Designing a nanobody against a Paenibacillus helix-turn-helix regulator

The target is a helix-turn-helix transcriptional regulator from an unclassified Paenibacillus, possibly just one domain of it: MMGISEQVRPIIDSKGLNPSELAHLIGCSPQYMHNLLNGSRRWNETTLNKICDALDLEFRVLPKIKERN

The starting nanobody, numbered sequentially rather than by an antibody scheme, is: QVQLVESGGGLVQPGGSLRLSCAASGSISRPTLAGWYRQAPGKQRELVAHILNSRYAYYADSVKGRFTISRDNAKNTVYLQMNSLKPEDTAVYYCNEKRRPPGGGGGVVGVVYDSWGQGTQVTVSS

Backbone model:
């Protein structure tokens, strides 16, 4: 399973946005956005919700797929 | 092909207001990102405002609190409401829109077309 940054980066690219544009739109610094996207900073729920709303994404937590027993 | 046509520019006194429009034709898709840029004589083109999904907007510091960007999706039109205009706002204003290519799910991931309008002159002078 890919992490949040690994899932979000391709979507940002597919919409033709760069990280600095997105940072400005949601109200954070470009460096903060860069650090989230490269994995050097943890996502918080507030920022994740803003990103998902801006990109028309839904964040979901799913149960693990059972494989044994 | 998408064509963007700006309108609403003109001459206005300091403290006045103008509303710029950017109408898109030739496309049935909404842009990913739309925005306004401006270029004054002898200066580089600078970002004025961006809007994403009608809810997220960014403004250059020089226009915050005075300018408002908005979208009318039914008319395929992006607006820039400019209030409390100053002589420093004098420039040619250009709209820009980014769109995914037409053609459904067969497109190349990450390819986006930039479209630019021809520009509309805004002059703020006594």
């Amino acid at each position: 399973m890919m992490g949040i940054s690994e899932q979000v980066r391709p979507i940002i690219d597919s919409k033709g946005l760069n990280p600095s544009e997105l940072a400005h739109l949601i109200g954070c610094s470009p460096q903060y956005m860069h650090n989230l996207l490269n994995g050097s900073r943890r996502w918080n729920e507030t920022t994740l919700n803003k990103i998902c709303d801006a990109l028309d994404l839904e964040f979901r937590v799913l149960p693990k797929i059972k494989e044994r027993n | 092909q998408v064509q963007l046509v700006e309108s609403g520019g003109g001459l206005v006194q300091p403290g006045g207001s103008l509303r710029l429009s950017c109408a898109a034709s030739g496309s049935i898709s909404r842009p990913t990102l739309a925005g306004w840029y401006r270029q004054a004589p002898g200066k580089q083109r600078e970002l004025v405002a961006h809007i994403l999904n009608s809810r997220y907007a960014y403004y250059a510091d020089s226009v915050k609190g005075r300018f408002t960007i908005s979208r009318d999706n039914a008319k395929n039109t992006v607006y820039l409401q400019m209030n409390s205009l100053k002589p420093e706002d004098t420039a040619v204003y250009y709209c820009n829109e980014k769109r995914r290519p037409p053609g459904g799910g067969g497109g190349v991931v990450g390819v986006v077309y930039d479209s630019w309008g021809q520009g509309t002159q805004v002059t703020v002078s006594s």

Every structure and every effect on binding described here is a computed prediction, not a measurement.

The first variant combines N53W, Y56G and Y58G in CDR2, and its predicted affinity is lower than that of the starting design, our baseline. It adds one large aromatic side chain and strips away two others. Neither design docks in a reliable orientation, so contacts cannot explain the drop.

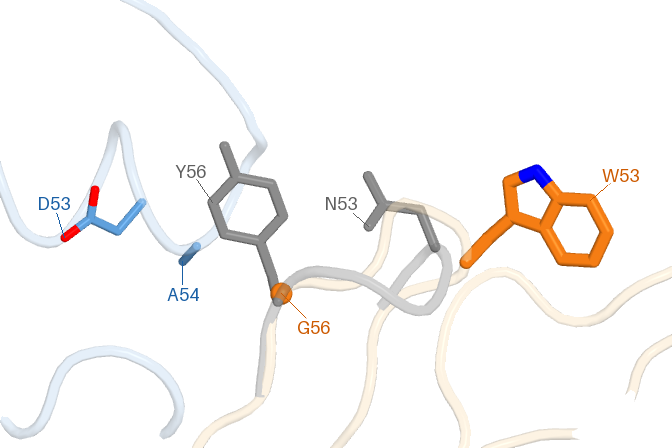
Y56G and N53W near target Asp53 and Ala54, with the old binder overlaid on the new pose, old side chains in gray, new ones in orange and target residues in blue. The close-ups each come from a single predicted structure, whose polar contacts are dashed; the discussion ignores those that don't recur across predictions.

With H50V and L52F in CDR2 and V109N in CDR3, the nanobody is a poorer predicted binder than the baseline. Its placement remains uncertain, and the three substitutions cannot be separated.

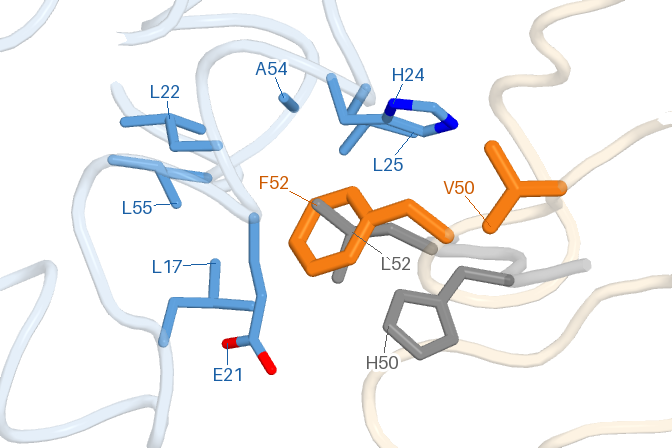
L52F and H50V with target Leu17, Glu21, Leu25 and Ala54.

Y56W alone scores about level with the baseline. The larger ring does not settle the binding mode, and the starting design stays in place.

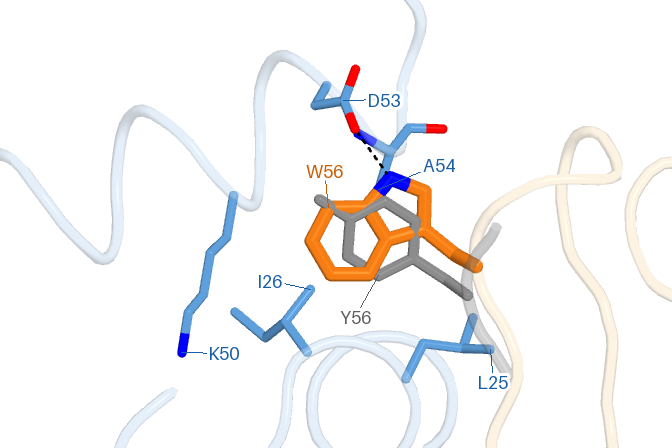
Y56W with target Leu25, Ile26, Lys50, Asp53 and Ala54.

Pairing Y56L with G110D in CDR3 gives an expected weaker binder. An aromatic ring goes and a negative charge arrives, but there is still no dependable interface against which to judge either.

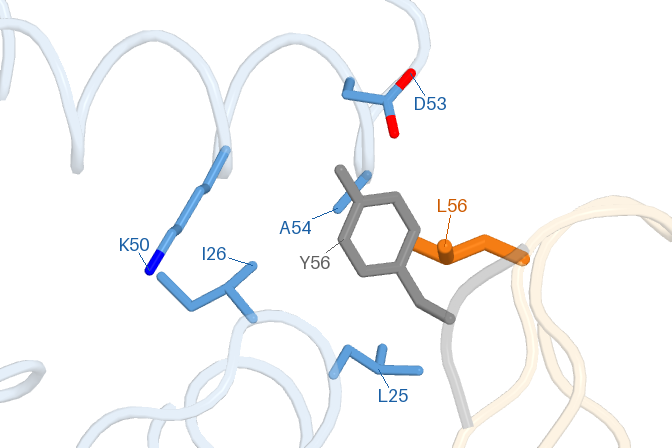
Y56L beside target Leu25, Ile26, Lys50, Asp53 and Ala54.

Next come T32L in CDR1 and R100S in CDR3, and predicted affinity is higher. A defined binding mode now emerges, with the binder's Leu32 lying against target Lys15, while Ser100 has no consistent partner. Leucine may suit the hydrocarbon stem of that lysine, and removing an arginine may relieve repulsion, though neither effect is isolated. Both substitutions are carried into the new baseline.

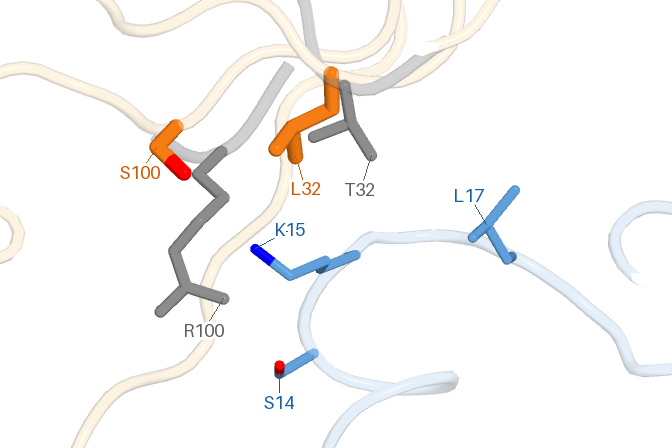
T32L and R100S with target Ser14, Lys15 and Leu17.

A variant carrying Y58R and V112F scores far below this baseline. The binder's Tyr58 had rested on target His24, and its CDR3 residue Val112 on target Gly16; now the docking is uncertain again. Arginine may be a poor stand-in for a ring beside the histidine, or phenylalanine may be too big for a close approach to the backbone at glycine.

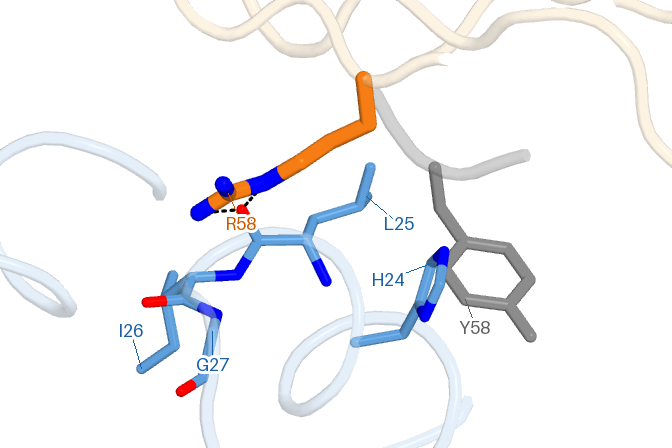
Y58R with target His24, Leu25, Ile26 and Gly27.

L32D together with N53I also makes a much poorer predicted binder, with no settled orientation. Aspartate might seem a natural partner for target Lys15, but it gives up leucine's nonpolar surface. Meanwhile the binder's Asn53 had hydrogen-bonded to the backbone of target Ala54, which an isoleucine side chain cannot do. Either loss could be responsible.

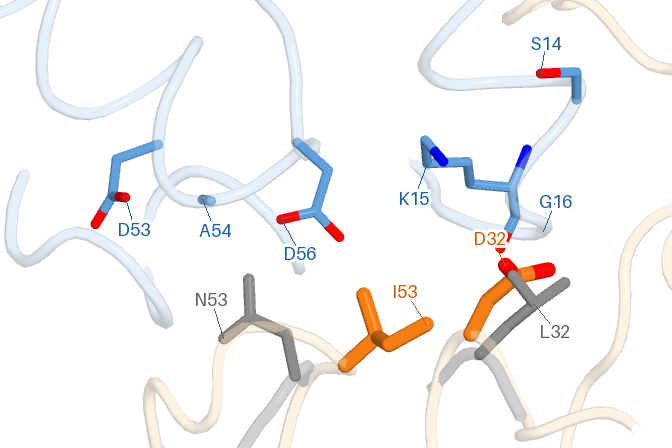
N53I and L32D, with the variant overlaid on the earlier design's pose, near target Lys15, Asp53, Ala54 and Asp56.

On its own, V112A lowers predicted affinity. The valine had covered target Gly16, and with alanine the model no longer places the nanobody reliably. Glycine offers no side chain, so the binder probably has to supply enough bulk to reach it.

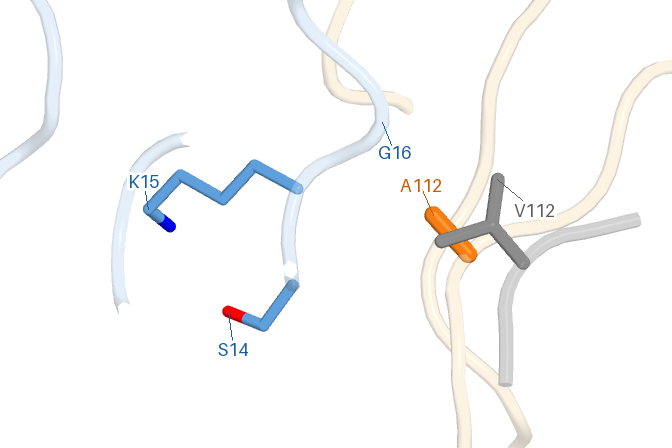
V112A opposite target Ser14, Lys15 and Gly16.

The CDR3 substitution K98R is expected to give a stronger binder. The binder's Lys98 had touched target Gly16 and hydrogen-bonded to its backbone. Arginine gives up the direct packing but keeps the hydrogen bond and adds a salt bridge to target Glu21. Its broad guanidinium group, with several hydrogen-bond donors, likely lets it serve both partners at once. This variant becomes the baseline.

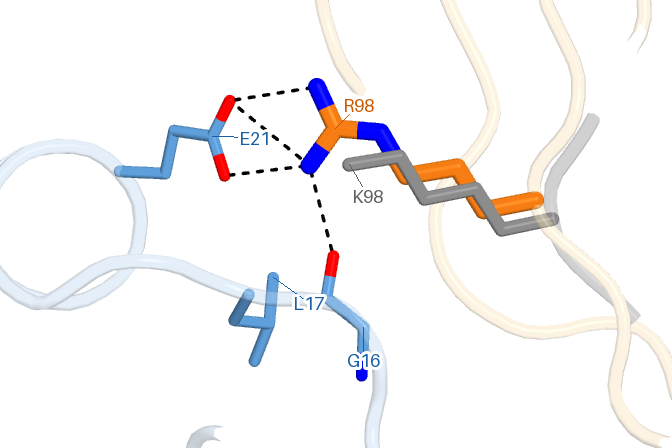
K98R with target Gly16, Leu17 and Glu21.

With L33F in CDR1, predicted affinity is much lower. The binder's Leu33 had sat against target Leu17 and Leu25, and phenylalanine keeps both while also reaching Glu21. Elsewhere, the binder's Leu52 gains contact with target Leu17, and its Arg98 with Gly16. These gains do not explain the result. Perhaps the rigid ring crowds a spot that leucine fits comfortably; more contact need not mean a better fit.

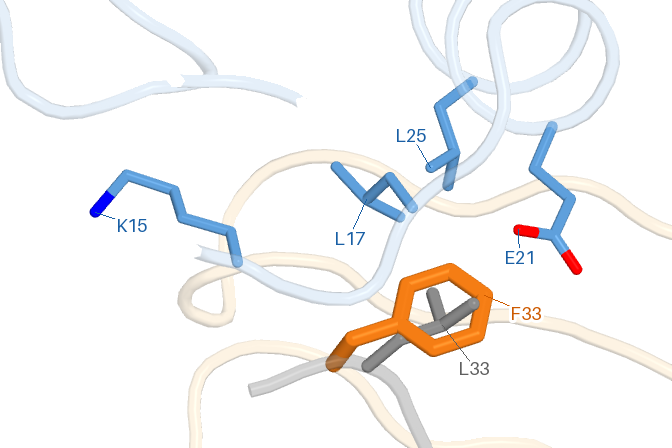
L33F among target Lys15, Leu17, Glu21 and Leu25.

Combining R55M and Y56L in CDR2 yields a far weaker predicted binder. The binder's Arg55 had formed salt bridges with target Asp53 and Asp56 and a hydrogen bond to the Asp53 backbone, whereas uncharged methionine finds no lasting contact. The binder's Tyr56 had spanned target Leu25, Ile26, Asp53 and Ala54, also hydrogen-bonding to Asp53. Leucine retains only Leu25 and Ala54, and the binder's Leu33 slips off Leu25 too. Together, the changes abandon the acidic edge of the site and cover less of the hydrophobic patch beside it, which plausibly accounts for the fall.

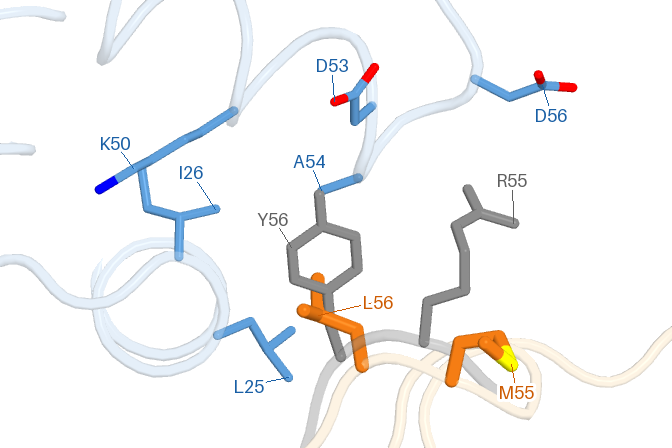
Y56L and R55M with target Leu25, Ile26, Asp53, Ala54 and Asp56.

The H50R and N53H variant scores well below the baseline, by a large margin, and loses its defined orientation. The binder's His50 had lain against target Glu21, so arginine looks attractive on charge alone, but the binder's Arg98 already pairs with that glutamate and a second long cation may crowd it. Histidine at 53 may also lack the geometry for asparagine's bond to the target Ala54 backbone.

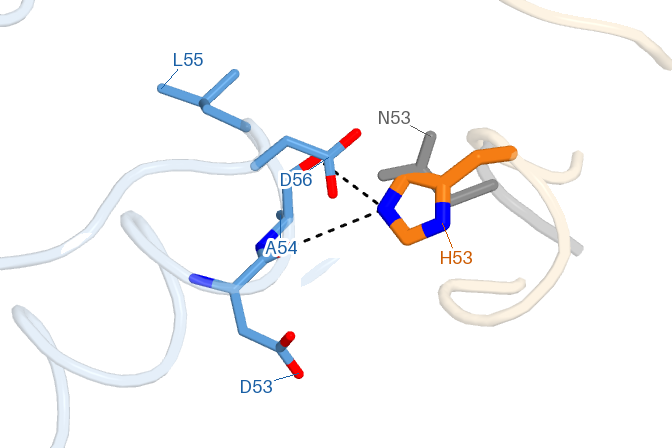
N53H with target Asp53, Ala54, Leu55 and Asp56.

For Y56G with G110N, predicted affinity is far lower, and the docking is again unresolved. Glycine removes the whole ring that had bridged target Leu25, Ile26, Asp53 and Ala54. The binder's Gly110 had no regular contact with the target, so the missing ring is the likelier cause, although asparagine could alter the shape of CDR3.

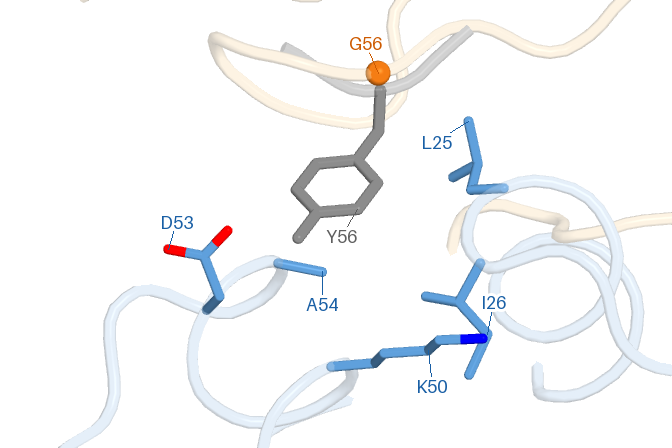
Y56G, with the variant overlaid on the earlier design's pose, near target Leu25, Ile26, Asp53 and Ala54.

Y58I plus V112A is expected to bind much more weakly. The tyrosine facing target His24 and the valine over target Gly16 are both replaced, and no reliable binding mode survives. V112A was already unfavorable alone on an earlier baseline, so the cost of isoleucine at 58 remains unclear.

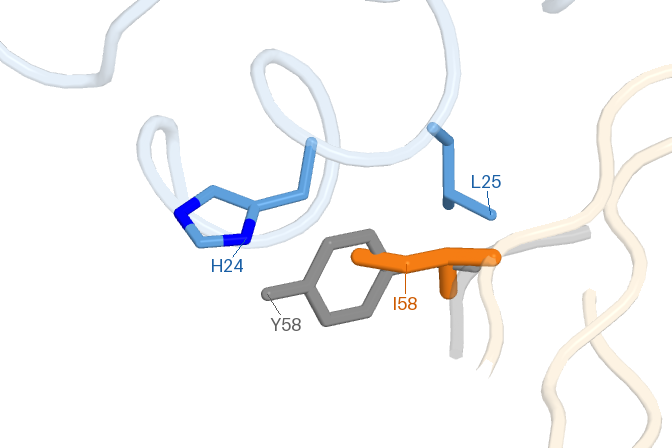
Y58I beside target His24 and Leu25.

A variant with Y56W and A57T in CDR2 and S100Q in CDR3 scores above the baseline. Tryptophan keeps all of the tyrosine's partners, including the hydrogen bond to target Asp53, and extends to target Lys50. The binder's Thr57 only grazes target Leu25, as alanine did, and Gln100 just brushes target Ser14, where serine had no regular contact. The binder's Arg55 loses its bond to the Asp53 backbone and its salt bridge to Asp56, so those appear dispensable here. The wider indole ring is the most plausible source of the gain, but it is not isolated, and Y56W alone made no difference in the poorly docked starting design. All three substitutions join the baseline.

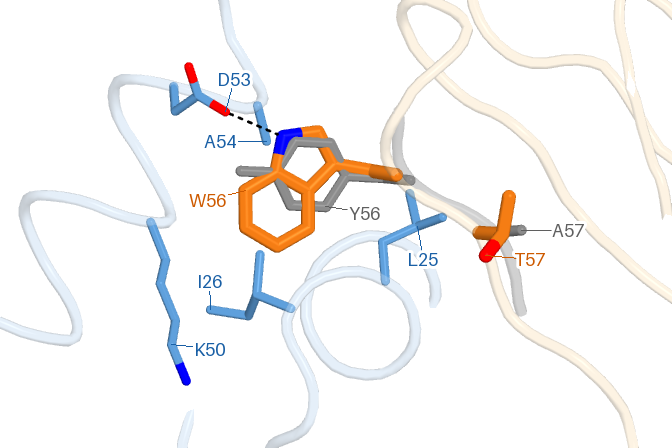
Y56W and A57T with target Leu25, Ile26, Lys50, Asp53 and Ala54.

With L33S, L52K and Q100N, the nanobody is a far poorer predicted binder and has no settled position. In the baseline, the binder's Leu33 touches target Leu17 and Glu21, and its Leu52 touches target Leu25 and Ala54. A small polar residue and a charged one probably suit this largely nonpolar surface badly. Shortening Gln100, which hardly reaches target Ser14, seems less likely to matter.

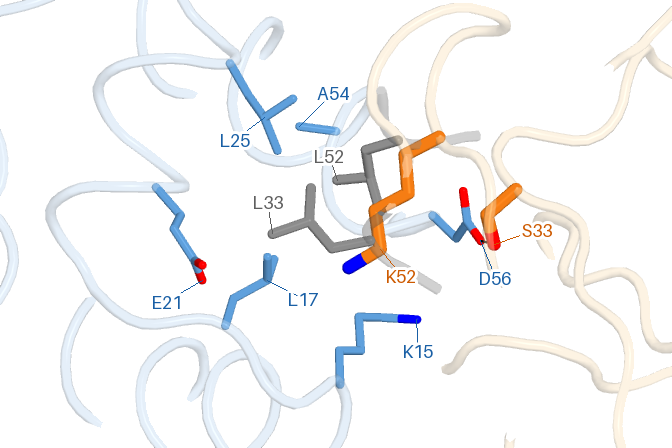
L52K and L33S with target Leu17, Glu21, Leu25 and Ala54.

The best design overall therefore carries T32L, Y56W, A57T, K98R and R100Q. It is a far better predicted binder than the starting nanobody, although confidence in its modelled interface is only moderate. Its sequence is: QVQLVESGGGLVQPGGSLRLSCAASGSISRPLLAGWYRQAPGKQRELVAHILNSRWTYYADSVKGRFTISRDNAKNTVYLQMNSLKPEDTAVYYCNERRQPPGGGGGVVGVVYDSWGQGTQVTVSS

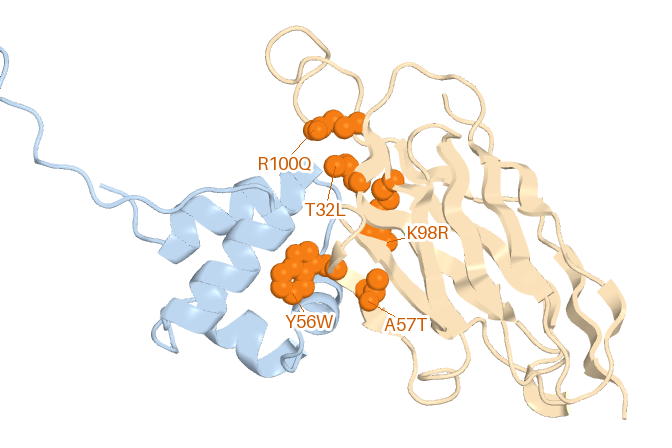
The final complex, with the target in pale blue, the binder in pale orange and side chains that differ from the start as orange spheres.

The predictions favor a binder that covers the target's helical patch of Leu25, Ile26 and Ala54, along with nearby Leu17, using well-fitted hydrophobic side chains. On the nanobody, that means leucines at 33 and 52 and a large aromatic at 56 that can also hydrogen-bond to target Asp53, with tryptophan in the best design. Around these, the binder's Leu32 meets target Lys15, Tyr58 meets His24 and Leu25, His50 meets Glu21, and Val112 covers Gly16.

The favored polar anchors are the binder's Arg98, linking the target's Gly16 backbone to Glu21, Arg55, pairing with target Asp53, and Asn53, bonding to the target's Ala54 backbone. Single substitutions give the clearest guidance: prefer arginine to lysine at 98, and avoid phenylalanine at 33 and alanine at 112. Combined substitutions argue, less directly, against losing the rings at 56 and 58, replacing Asn53 or Arg55, or putting charge at 32, 50 or 52, even where an opposite charge on the target looks inviting.